# A minibinder for the disintegrin domain of GON-1

The starting design was a largely helical, 85-residue minibinder that rested one helix and a long loop against its target. That target was the disintegrin domain of GON-1, a disintegrin and metalloproteinase with thrombospondin motifs from Caenorhabditis elegans. All structures and binding outcomes here were computed, and none was measured in an experiment.

Target sequence: FVRDEPGKKYDAHQQCKFVFGPASELCPYMPTCRRLWCATFYGSQMGCRTQHMPWADGTPCDESRSMFCHHGACVRLAPESLTKI

Starting binder sequence: GKSIEEVSEKDILDFLRENGLEEIEDFAKEKGISAKEFLSLELIDESEYEKYEDSESFKKIFLSDEPFPVPSPEQRRALKKYLGL

This is the structural model for those sequences.
Amino acid sequence: FVRDEPGKKYDAHQQCKFVFGPASELCPYMPTCRRLWCATFYGSQMGCRTQHMPWADGTPCDESRSMFCHHGACVRLAPESLTKI
Amino acid sequence: GKSIEEVSEKDILDFLRENGLEEIEDFAKEKGISAKEFLSLELIDESEYEKYEDSESFKKIFLSDEPFPVPSPEQRRALKKYLGL
């Protein structure tokens, strides 16, 4: 991704599928950005795990989409500064 | 309402069994932590996880290579109601 940060094209659910396979999805209720938490089975229940990779840069980390993941941190970036080009 | 500190470990384990969450008891035993300790971390708002990331409990629960169990939305709601969260 040149100017197109990968989190603009692949949401966190898709990122889980890349890491753990097509049956994986993003875990609910886990923090954003620092680690990608992905669903798996834990007995008869849902479980979560991570390979300690951050979310892709550019993935929105709040409802208002005013904050985006950058090197594992959810940071406030002005939309114009994100489109620097 | 009650706080999580006012509820005994025995009462928490009874609640888990009654609500189909026995796998949380099993996980807590395997990790050497109480169910109260696990739930106090698992049920916090995800924006608060940063405060606890360096604790030994957080590392044992969330940073191991093994998945940890995740309550369903209904079970999470019931737990929060029971624990006054």

In the binder's long loop, Phe68 and Val70 formed backbone hydrogen bonds with a target strand at Gln45, Met46 and Cys48. The Phe68 ring lay against target Met30 and Trp37, and binder Phe62 and Leu63 also met that tryptophan. From the binder's fourth helix, Glu46 and Tyr49 touched target Pro31, while Glu50 and Glu53 formed salt bridges with target Arg34. The binder's second helix leaned on target Tyr42.

Each variant carried substitutions in the parent sequence, meaning the best binder up to that point.

1. Pro69 to Phe and Arg76 to Lys were together disfavored by the calculation. Pro69 had rested on target Tyr42 and Arg76 on target Tyr29, but the variant could not be placed reliably. Losing proline may have loosened the loop, although the effects of the two substitutions could not be separated.

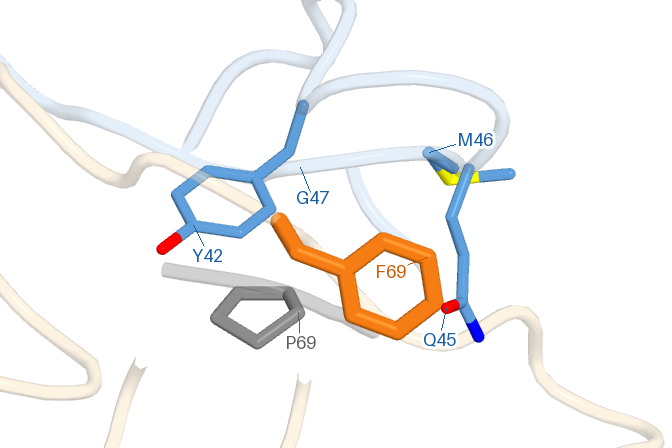
Pro69 to Phe is laid onto the parent's pose, with the old side chain gray, the new one orange, and target Tyr42, Gln45, Met46 and Gly47 blue. Throughout, dashed lines are the polar contacts of just the one model drawn; only those that persist from model to model count as bonds in the text.

2. Ser72 to Gly lowered predicted affinity. This loop serine had only grazed target Gln45, yet the variant had no dependable pose. Glycine allows more backbone motion, which may have made the loop harder to hold in shape.

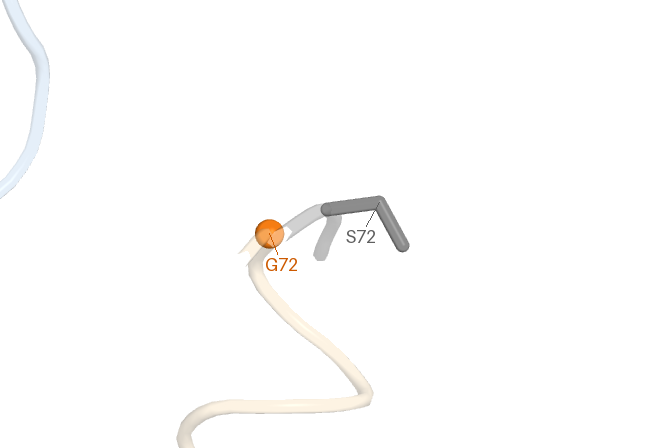
Ser72 to Gly is shown, with no target residue near enough to draw.

3. Val70 to Glu, with Arg76 to Trp, made the design less likely to bind, by the model. Val70 had lain along target Met46, Gly47 and Cys48, and Arg76 against target Tyr29. No clear binding mode emerged. Either a charge against the strand or a bulky ring beside the tyrosine could have been responsible.

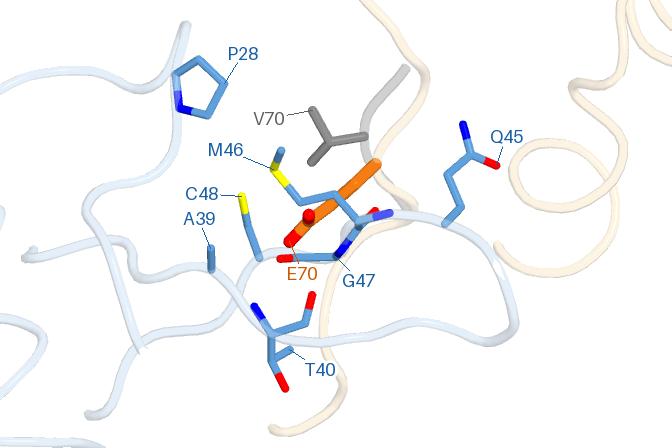
Val70 to Glu is laid onto the parent's pose near target Pro28, Gln45, Met46, Gly47 and Cys48.

4. With Glu48 to Ser, predicted affinity fell. Glu48 sat in the fourth helix without any lasting contact with the target, and the variant's placement was uncertain, so contacts did not explain the result.

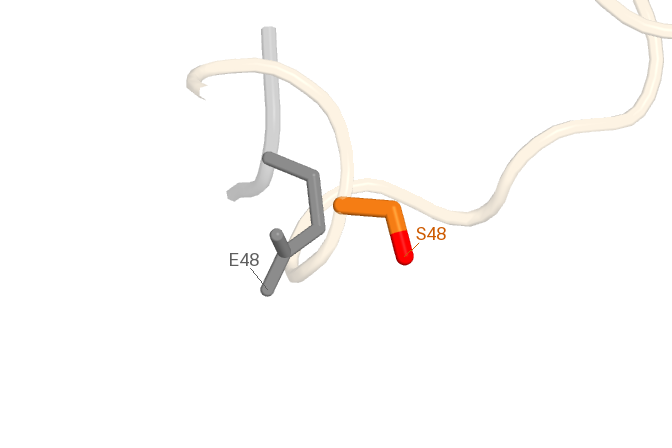
Glu48 to Ser is shown, with no target residue within drawing range.

5. Tyr49 to Lys was strongly favored by the calculation. The lysine kept the tyrosine's contacts with target Met30 and Pro31 and added a hydrogen bond to the backbone of target Tyr29. Lysine probably suited this spot because its carbon chain can lie on a nonpolar surface while its amine reaches a backbone carbonyl. Nearby, binder Glu50 and Glu53 replaced Glu46 against target Pro31, and binder Asp54 took over from Glu50 in pairing with target Arg34. Binder Leu63 lost a backbone hydrogen bond to target His52. This variant became the parent sequence.

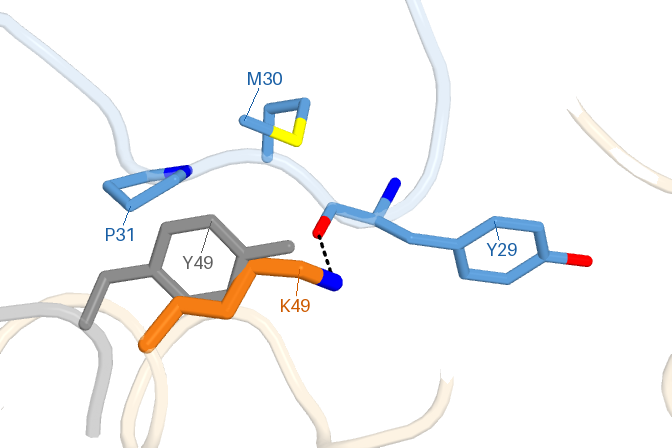
Tyr49 to Lys is shown beside target Tyr29, Met30 and Pro31.

6. Phe68 to Leu sharply reduced predicted affinity. The phenylalanine had nestled against target Met30, Trp37 and Cys48, and the variant found no convincing pose. Leucine is also hydrophobic, which suggested that the ring's size and flat shape mattered.

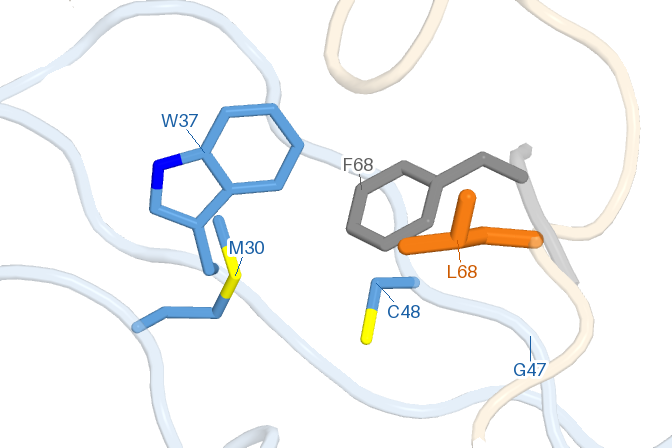
Phe68 to Leu is shown with target Met30, Trp37, Gly47 and Cys48.

7. Glu53 to Ser and Pro67 to Gly left the design much less likely to bind, by the model. Glu53 had formed salt bridges with target Arg34 and Arg35, whereas the serine made no persistent contact. The binder also sat differently: Pro67 had met target Thr40 and Tyr42, but the glycine only brushed target Met30, Trp37 and Cys48. Lost charge pairing, a looser loop or both may have contributed.

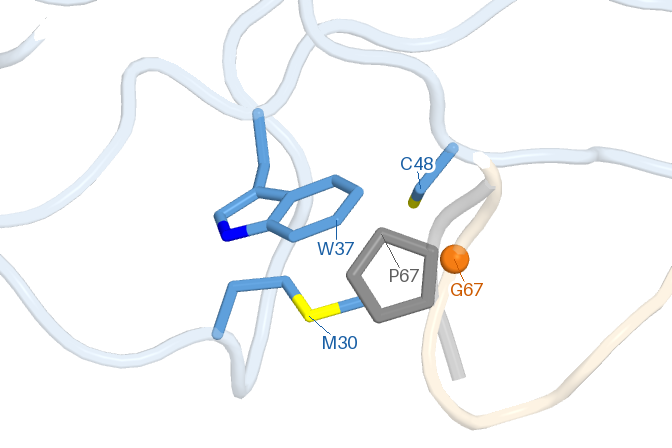
Pro67 to Gly is shown near target Met30, Trp37 and Cys48, with the old binder laid onto the new pose.

8. Glu53 to Lys was heavily disfavored by the calculation. The glutamate had touched target Pro31 and paired with target Arg34 and Arg35, and the variant could not be positioned with confidence. A positive side chain facing those arginines probably turned attraction into repulsion.

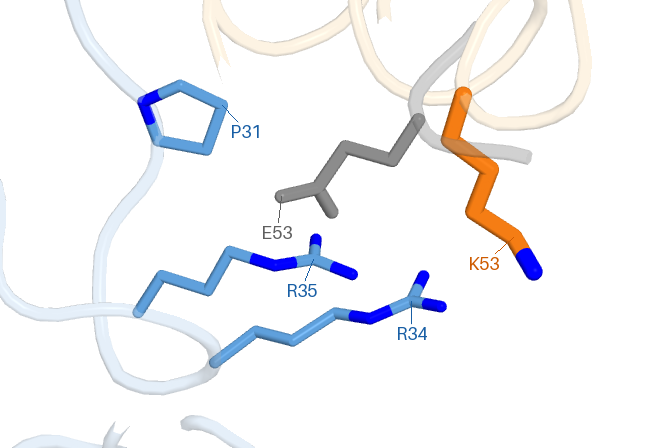
Glu53 to Lys is laid onto the parent's pose beside target Pro31, Arg34 and Arg35.

9. With Glu42 to Leu and Arg76 to Asp, predicted affinity rose. Glu42, in the third helix, had made no consistent contact, but the leucine settled against target Tyr29. In the sixth helix, Asp76 hydrogen-bonded to that same tyrosine, where arginine had simply rested on it. Binder Leu43 also reached target Tyr29, and binder Phe58 met target Met30. Meanwhile, binder Glu23 and Phe27 left target Tyr42, with Glu23 trading a hydrogen bond to the backbone of target Ser44 for contact with target Gln45. Giving Tyr29 both nonpolar and polar partners plausibly helped, but neither substitution was tested alone. Both joined Lys49 in the parent sequence.

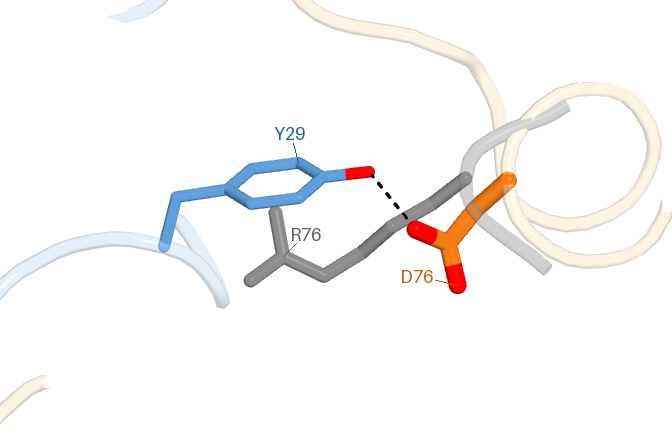
Arg76 to Asp is shown beside target Tyr29, with the old binder laid onto the new pose.

10. Phe68 to Pro caused a steep fall in predicted affinity. No reliable pose remained. Proline lacks both the aromatic ring that met target Met30 and Trp37 and a backbone NH, so it may also have disrupted the pairing with target Cys48.

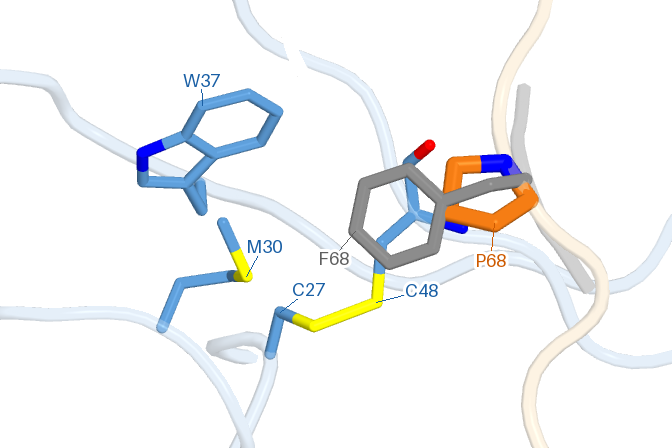
Phe68 to Pro is laid onto the parent's pose among target Cys27, Met30, Trp37 and Cys48.

11. Asp26 to Asn and Val70 to Ile left predicted affinity about the same. Binder position 26 had no regular target contact in either form. Ile70 kept valine's backbone hydrogen bonds and additionally touched target Pro28 and Gly47, while binder Pro67 lost its contact with that glycine. The site seemed to accept a slightly larger branched side chain, but the parent sequence was retained.

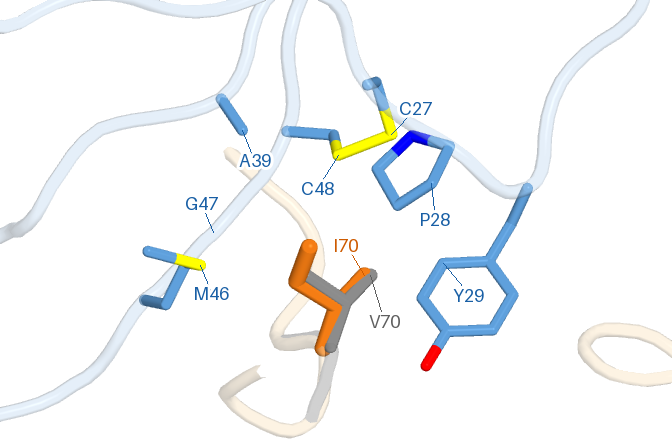
Val70 to Ile is shown with target Pro28, Tyr29, Met46, Gly47 and Cys48.

12. Pro67 to Thr, combined with Phe68 to Pro, was strongly disfavored by the calculation. Pro67 had contacted target Tyr42, Gly47 and Arg49, next to the backbone link between Phe68 and target Cys48. The variant had no well-defined placement. Since Phe68 to Pro had already been very costly alone, this said little about threonine.

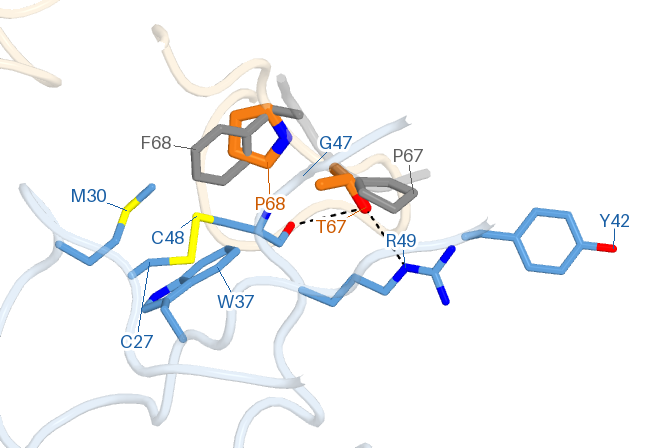
Pro67 to Thr and Phe68 to Pro are shown near target Met30, Trp37, Tyr42, Cys48 and Arg49.

13. Pro73 to Val made binding much less likely, by the model. The proline, in the sixth helix, had only skimmed target Met46. Valine held no stable contact, and binder Pro69 came away from target Gln45. These small changes did not explain so large a drop, though proline may have helped set the local backbone shape.

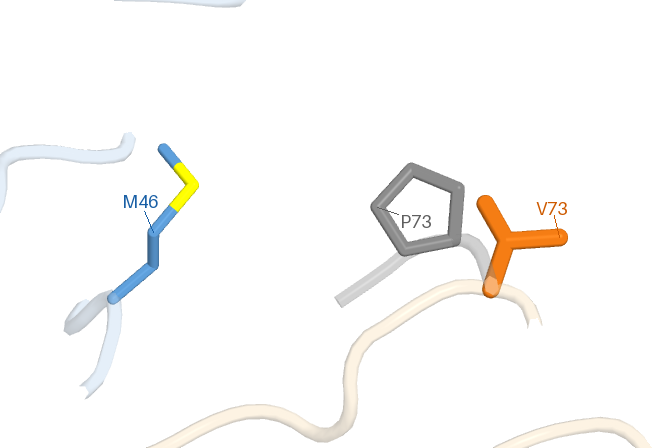
Pro73 to Val is shown beside target Met46.

14. Glu46 to Tyr reduced predicted affinity. In the parent sequence, Glu46 lay against target Met30 and Pro31. The tyrosine kept only the Pro31 contact, while binder Ser72 gained one with target Phe41. A large, neutral ring may have suited this spot less well than an acidic side chain.

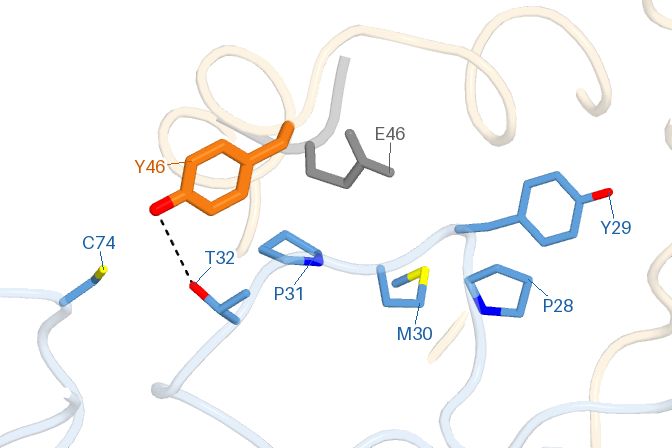
Glu46 to Tyr is shown with target Pro28, Tyr29, Met30, Pro31 and Thr32.

15. Glu46 to Asp was neither favored nor disfavored by the calculation. Aspartate also kept only the contact with target Pro31, and binder Val70 gained one with target Gly47. Losing the Met30 contact was therefore unlikely to be the whole explanation for the tyrosine result. The parent sequence kept Glu46.

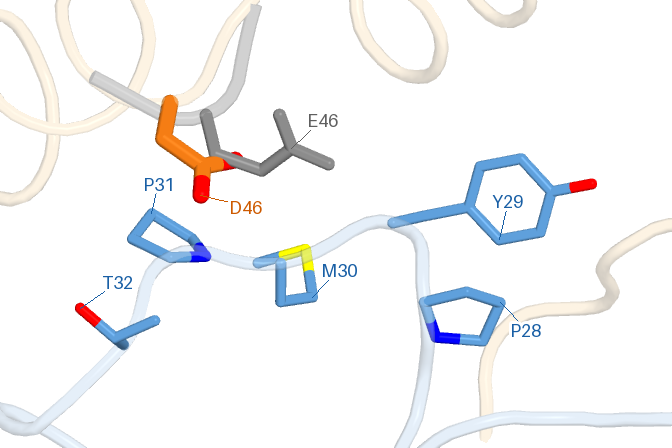
Glu46 to Asp is shown along the target loop from Pro28 to Thr32.

16. With Glu53 to Ile, predicted affinity fell. Isoleucine still touched target Arg34, but lost the contact with target Pro31 and the salt bridges to target Arg34 and Arg35. Together with the serine and lysine variants, this suggested a preference for negative charge here.

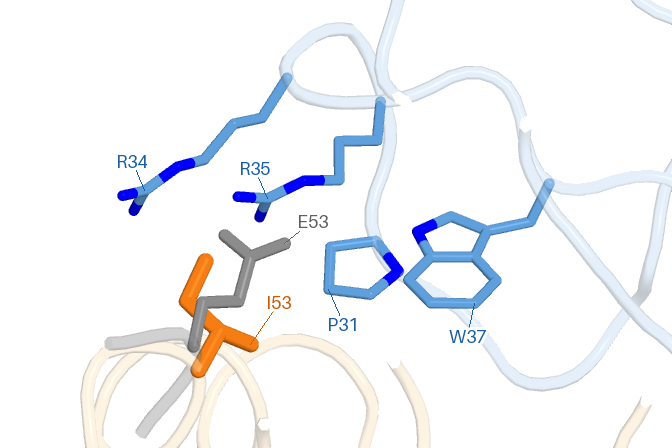
Glu53 to Ile is shown with target Pro31, Arg34, Arg35 and Trp37.

17. Lys49 to Gln and Phe68 to Tyr made the design far less likely to bind, by the model. Lys49 had hydrogen-bonded to the backbone of target Tyr29, and Phe68 had fitted against target Met30 and Trp37. The variant gave no trustworthy pose. Glutamine's shorter reach or tyrosine's added hydroxyl could each have been costly.

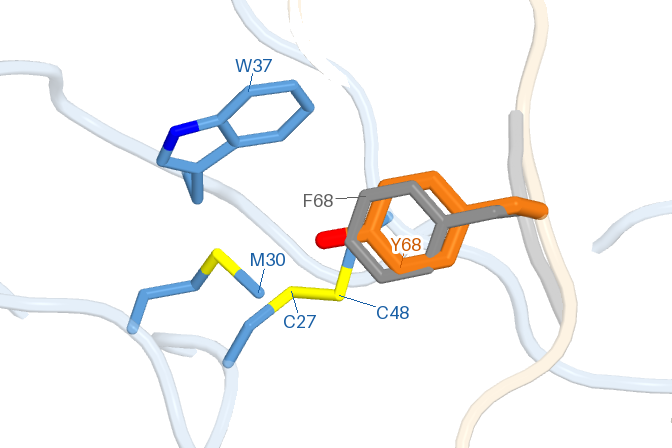
Phe68 to Tyr is shown among target Cys27, Met30, Trp37 and Cys48.

The best design overall was variant 9, which carried Glu42 to Leu, Tyr49 to Lys and Arg76 to Asp. Its predicted affinity was far above that of the starting design, and its interface was modelled with confidence.

Final binder sequence: GKSIEEVSEKDILDFLRENGLEEIEDFAKEKGISAKEFLSLLLIDESEKEKYEDSESFKKIFLSDEPFPVPSPEQDRALKKYLGL

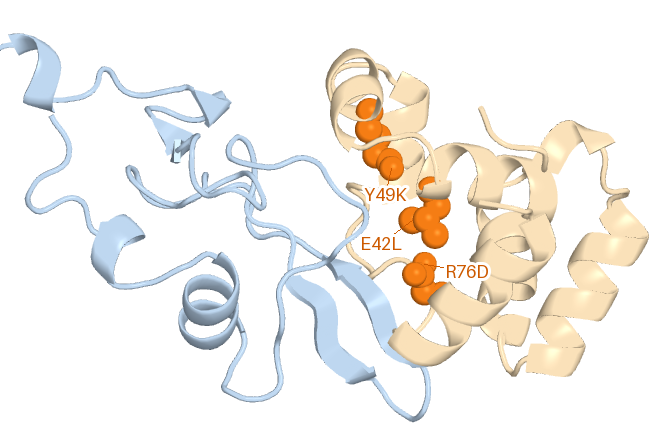
The final complex is shown with the target pale blue, the binder pale orange and the side chains that differ from the start as orange spheres.

On this target, the predictions favored a binder loop that paired its backbone with the strand from Gln45 to Cys48. Binder position 68 called for phenylalanine against target Met30 and Trp37, with binder Phe58 and Phe62 on the same patch. Position 70 accepted a branched hydrophobic residue, valine or isoleucine.

Around target Tyr29, they favored lysine at binder position 49 to reach the backbone, and the combination of Leu42 and Asp76 to supply nonpolar contact and a hydrogen bond. Target Arg34 and Arg35 were best matched by glutamate at binder position 53, while either acidic residue served at position 46.

The predictions argued against replacing binder Phe68, removing or reversing the charge at 53, or putting tyrosine at 46. They also disfavored Glu48 to Ser, Ser72 to Gly and especially Pro73 to Val, so having little contact with the target did not make a binder residue safe to change.